Variants of a nanobody designed against GrpB

The starting design is a 126-residue nanobody (VHH) modelled against a mostly helical surface of the glutamate-rich protein GrpB from Bacillales. All structures here are computer-generated, and each effect on binding is predicted from them rather than measured.

Target sequence: MRKTNITKWTAQWNEDYYKEKLLLETIFEEELIDLFHIGSTSIQAIGYAKPIIDILMVVRNIDKIDLYNEEMSVLGYYAKGENDISGRRYFTKGGDNRTHHLHVFQVENEHIDIHLNFKAYLKQHPDEARKYGEHKLQLAERFFEDHHKYQQAKQQYTDELVRKAMDWVRHMKAIQIEIR

Starting nanobody: QVQLVESGGGLVQPGGSLRLSCAASGFSFSSYSNVFLGWFRQAPGQGLEAVAAILEALTKTYYADSVKGRFTISRDNSKNTLYLQMNSLRAEDTAVYYCAAVGLDSDPDPGTEWYWGQGTLVTVSS

Residues are numbered sequentially along each chain, not by an antibody scheme. The nanobody's framework residues F40, L48 and A50 lie against target Y18 and L22. In CDR1, F36 covers target L22, L23 and T26, and N34 meets V74. In CDR2, L55, L58, K60 and Y62 spread over target E25, T26, I27, E29 and E71. CDR3 reaches target K93, T99 and K19 through P108, P110 and W114, respectively. Each variant adds one nanobody mutation to the best design so far.

The first variant, Y62L, replaces a CDR2 tyrosine that rests on target E25 and T26. Predicted binding is reduced, and the tyrosine stays. The model cannot place this variant reliably, but a branched, wholly nonpolar side chain may be a poor match for these polar neighbours.

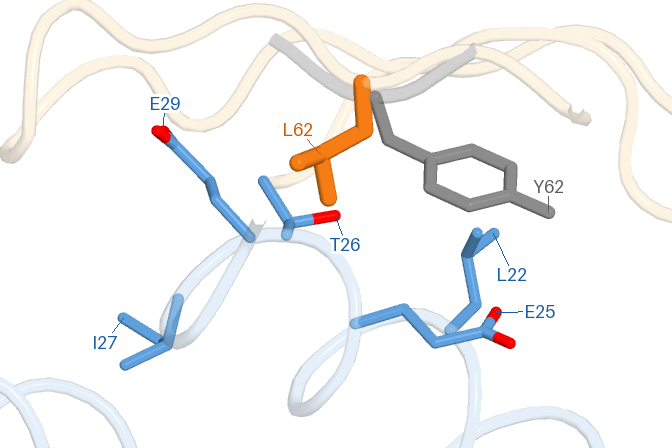
Y62L overlaid on the earlier pose, with the old side chain in gray, the new one in orange and target L22, E25, T26, I27 and E29 in blue. These views use one predicted model apiece and draw its polar contacts as dashes; the discussion ignores those that don't recur across predictions.

F36H puts histidine in place of the CDR1 phenylalanine that covers target L22, L23 and T26. By the model, this variant is less likely to bind. No dependable pose emerges, and the smaller, more polar ring probably suits the two leucines less well.

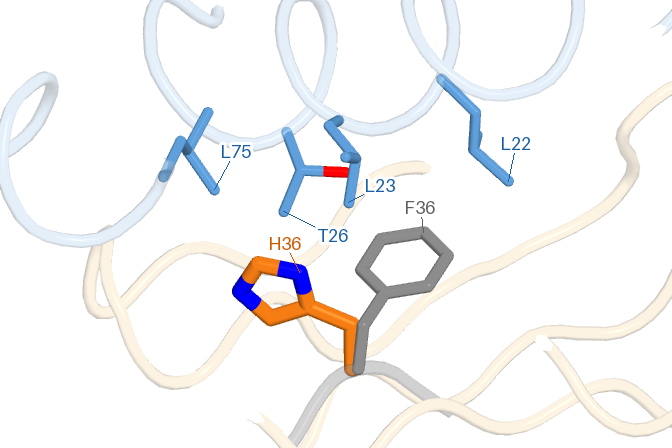
F36H on the earlier pose, beside target L22, L23, T26 and L75.

D109N neutralizes a CDR3 aspartate that has no consistent contact with the target. Predicted binding is improved, and this becomes the best design so far. The asparagine only grazes target N97 and T99. Elsewhere, nanobody L58 gains contact with target V74 and P110 with K93, while L55 stops packing against target T26, and K60 against T26 and I27. Removing a negative charge near the interface may help the loop settle, although the faint new contacts do not establish a cause.

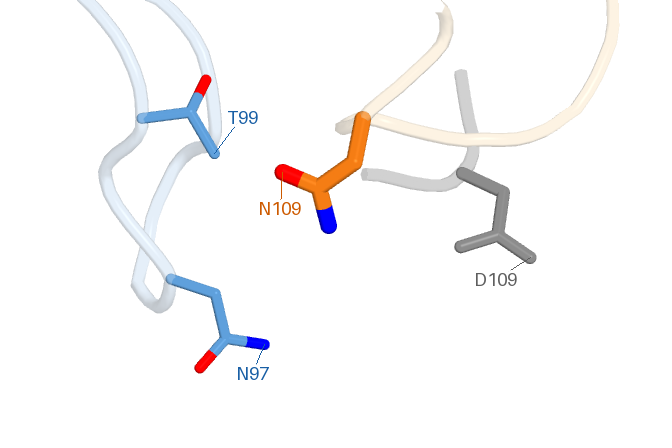
D109N near target N97 and T99, with the earlier nanobody overlaid on the variant's pose.

With D109N carried forward, K60Y changes a CDR2 lysine that forms a salt bridge with target E71 and a hydrogen bond to the backbone of I27. The mutation is predicted to be very harmful, and the variant's placement is uncertain. Tyrosine cannot supply the positive charge that pairs with the glutamate, and its ring may fit poorly where a flexible chain lay.

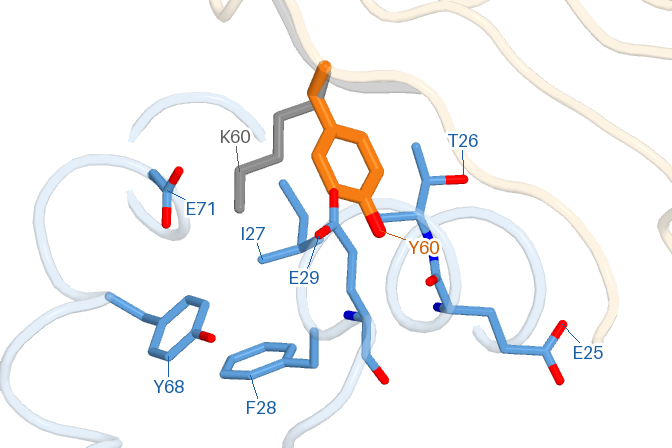
K60Y on the earlier pose, among target residues including I27, E29, Y68 and E71.

T61G removes the side chain of a CDR2 threonine that just brushes target E29. The model finds this variant far less likely to bind and gives it no reliable pose. So marginal a contact hardly explains the loss. Glycine may instead loosen the backbone that positions nanobody K60 and Y62.

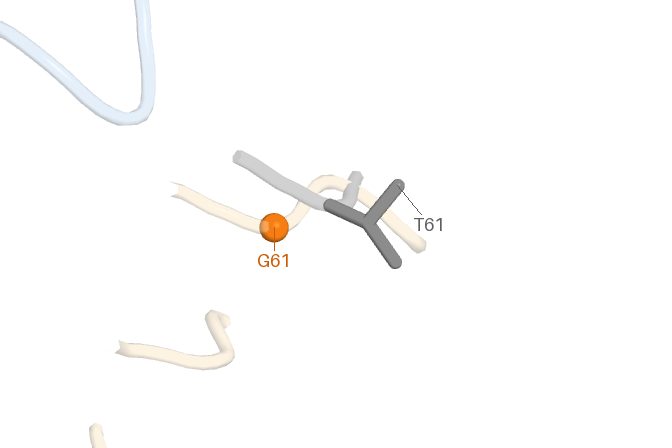
T61G, with no target residue near enough to be drawn.

L55D exchanges a CDR2 leucine lying against target I27 for aspartate. Predicted binding is sharply reduced, and the model settles on no clear arrangement. A likely reason is the cost of stripping water from a carboxylate beside a nonpolar side chain.

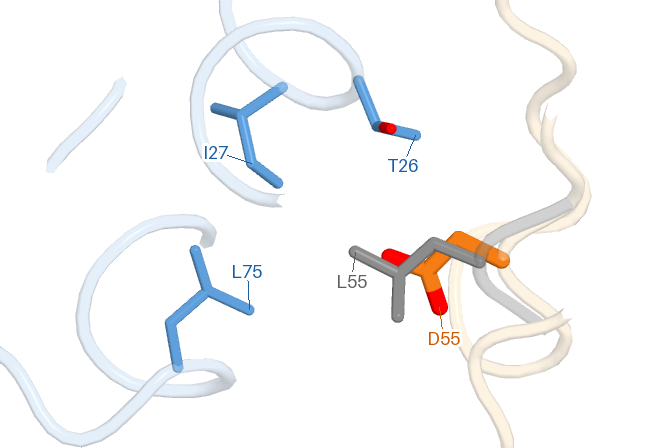
L55D on the earlier pose, facing target T26, I27 and L75.

Y62S shortens the tyrosine on target E25 and T26 to serine. Predicted binding is essentially unchanged, and the best design so far keeps Y62. The serine forms a hydrogen bond to the backbone of target T26 and touches E29. Nanobody A53 gains contact with target T26 and L58 with E70, while L55 trades target I27 for V74. These adjustments may compensate for the missing ring.

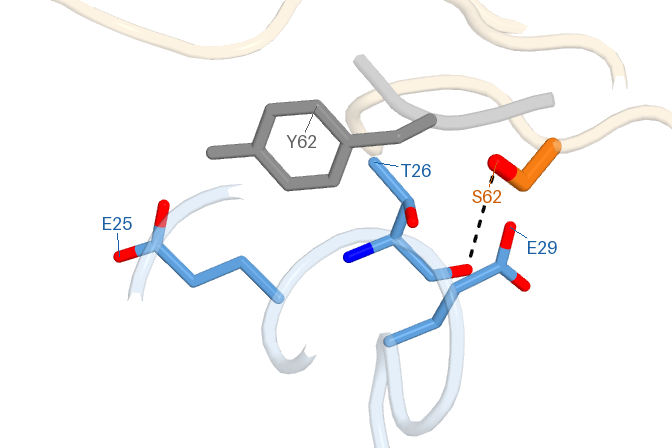
Y62S with target E25, T26 and E29.

L58Y introduces tyrosine at the CDR2 leucine that sits against target E71 and V74. This is predicted to be strongly harmful. The modelled complex is too uncertain to interpret, though the longer, rigid side chain may be hard to accommodate against the helix.

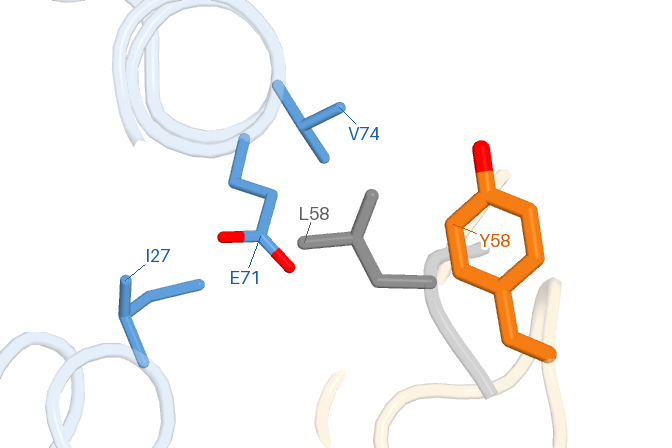
L58Y on the earlier pose, next to target I27, E71 and V74.

Y62Q places glutamine where the tyrosine meets target E25 and T26. By the model, the variant is much less likely to bind, and it has no well-defined pose. Since serine is tolerated, polarity alone seems insufficient. Glutamine, like leucine, may reproduce neither the ring's packing nor the close hydrogen bond of a small hydroxyl side chain.

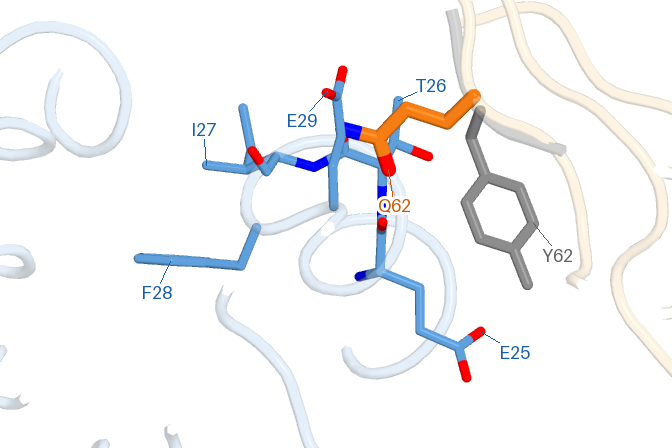
Y62Q on the earlier pose, along target residues E25 to E29.

L58N swaps the leucine on target E71 and V74 for asparagine. Predicted binding is greatly reduced, with no trustworthy placement. Asparagine is close to leucine in size but polar, so this result and L58Y together suggest a need for both moderate size and nonpolar character.

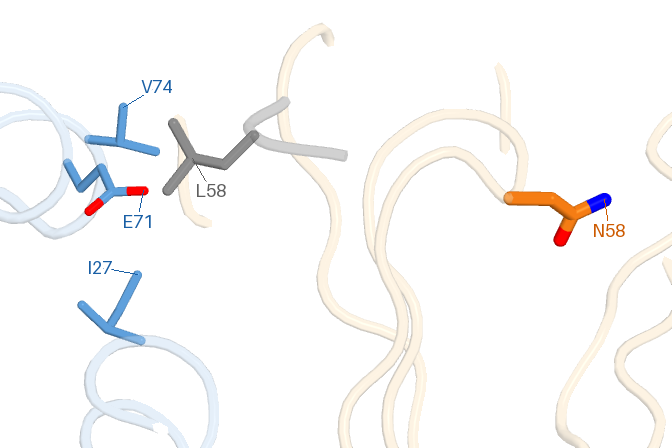
L58N on the earlier pose, with target I27, E71 and V74.

T61N converts the threonine at the fringe of target E29 to asparagine. Predicted binding is greatly improved, and the mutation joins D109N in the best design so far. N61 itself makes no consistent target contact, but the pose shifts. Nanobody L48 now meets target L22, A50 meets T26 and L55 meets E71, while L55 leaves target I27 and K60 loses its hydrogen bond to that residue's backbone. The benefit appears indirect. Taken with T61G, it suggests that this position influences how CDR2 is shaped and presented.

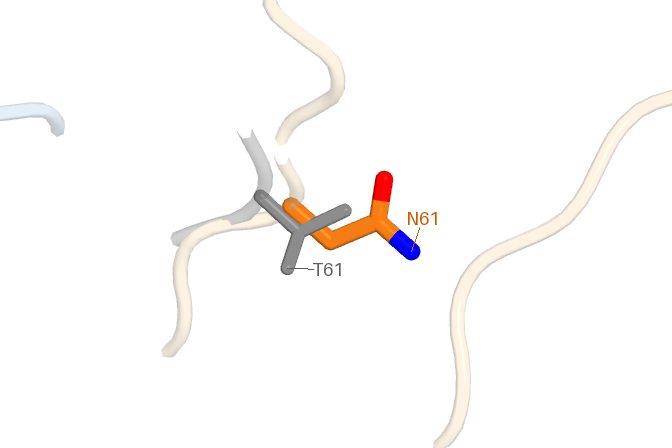
T61N, with the earlier nanobody overlaid on the variant's pose and no target residue close enough to show.

Y62R is made in this shifted pose, where the tyrosine contacts target T26, I27, E29 and E71 and forms a hydrogen bond with E71. The mutation is predicted to be very harmful. Arginine does form a salt bridge with target E29 and hydrogen bonds to the backbone of T26 and I27. Nanobody L48 also gains packing and a backbone hydrogen bond with target Y18, while A50 loses T26. The new polar bonds apparently do not make up for the ring's packing and its bond to E71.

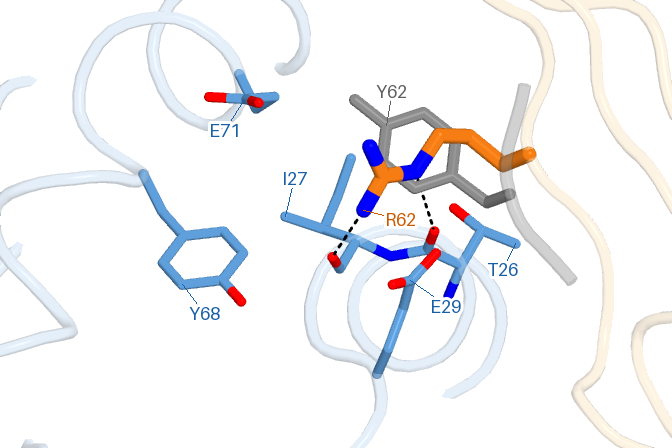
Y62R amid target T26, I27, E29, Y68 and E71.

F36Y adds a hydroxyl to the phenylalanine now resting on target L23 and T26. The model rates the variant far less likely to bind and cannot position it with confidence. The hydroxyl may lack room or a bonding partner, which would agree with F36H in pointing to a nonpolar site.

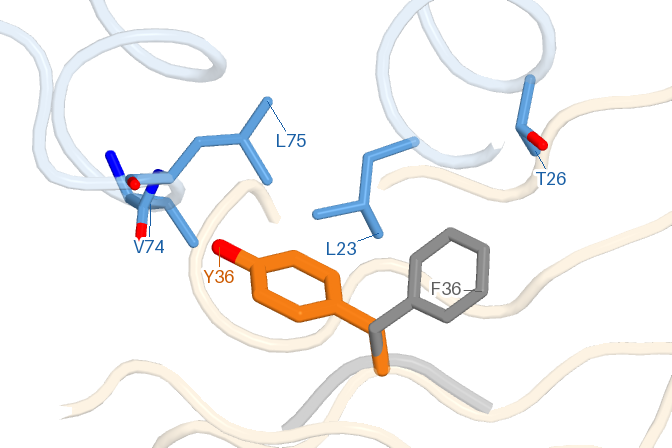
F36Y on the earlier pose, near target L23, T26, V74 and L75.

N109T replaces the CDR3 asparagine that lightly touches target T99. The change is predicted to be harmless but brings no clear gain, so N109 is retained. Threonine has no persistent target contact, which suggests that the earlier benefit here comes more from losing aspartate than from anything specific to asparagine.

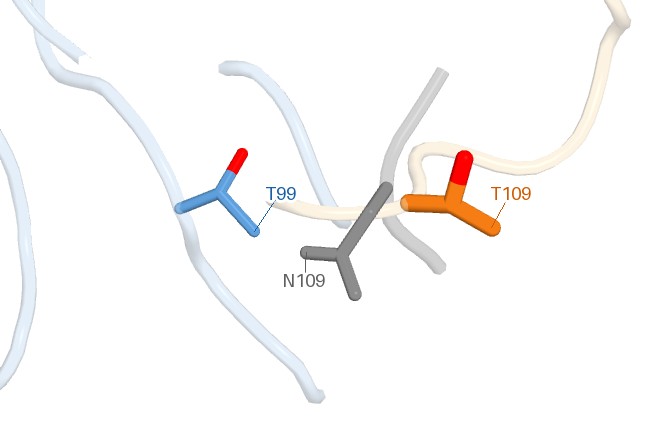
N109T beside target T99.

F36R substitutes arginine for the ring on target L23 and T26. Predicted binding is severely reduced, and no reliable complex is obtained. As with histidine and tyrosine, a polar group probably suits this patch poorly, and arginine would add the cost of burying a charge.

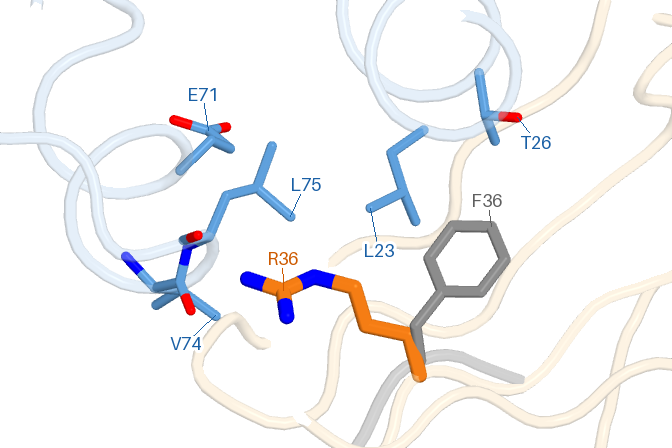
F36R on the earlier pose, with target L23, T26, E71, V74 and L75.

L55N puts asparagine at the leucine that now lies against target E71 and V74. By the model, the variant is much less likely to bind, and its pose is unresolved. Both aspartate and its neutral counterpart fare badly here, albeit starting from different poses, so the loss of nonpolar packing is a plausible common cause.

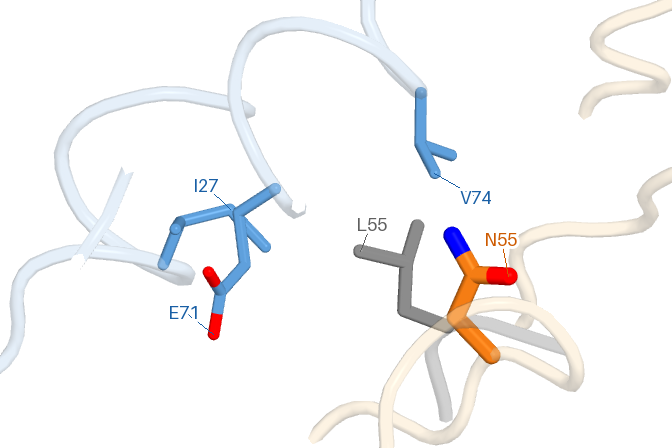
L55N on the earlier pose, close to target I27, E71 and V74.

The best design overall carries T61N and D109N. It has a confidently modelled interface and is predicted to be far more likely to bind than the starting design.

Final nanobody: QVQLVESGGGLVQPGGSLRLSCAASGFSFSSYSNVFLGWFRQAPGQGLEAVAAILEALTKNYYADSVKGRFTISRDNSKNTLYLQMNSLRAEDTAVYYCAAVGLDSDPNPGTEWYWGQGTLVTVSS

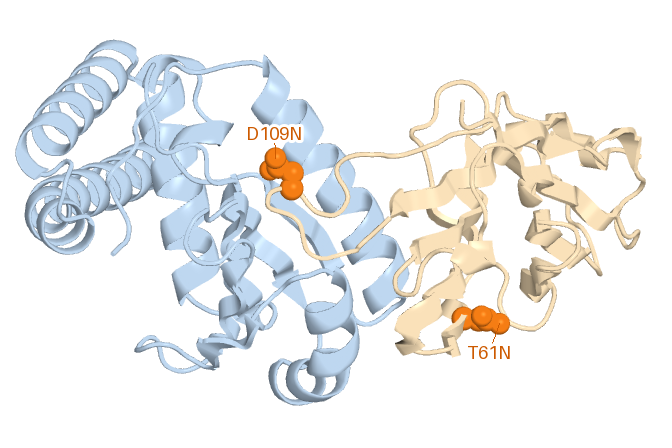
The final complex, with the target in pale blue, the nanobody in pale orange and the side chains introduced by T61N and D109N as orange spheres.

The predictions favor a binder that covers the target's helical patch of L22, L23, T26, V74 and L75 with nonpolar side chains. In this nanobody, that means phenylalanine at 36 over target L23 and T26, and leucines at 55 and 58 against target E71 and V74. Nanobody F40, L48, L104, W114 and W116 extend this cover in the final model, although no variant tests them. At the acidic edge of the patch, the predictions favor lysine at 60 to pair with target E71, and tyrosine at 62 to span target T26, I27 and E29 while bonding to E71. Serine is tolerated at 62, but is tested only before the pose shifts. Nanobody K68, also untested, adds salt bridges with target E29 and E30.

Positions with little direct contact also matter to the model, which prefers asparagine at nanobody position 61 and a neutral polar residue at 109. The predictions disfavor polar or charged replacements at 36 and 55, a bulky or polar residue at 58, tyrosine at 60, glycine at 61, and leucine, glutamine or arginine at 62.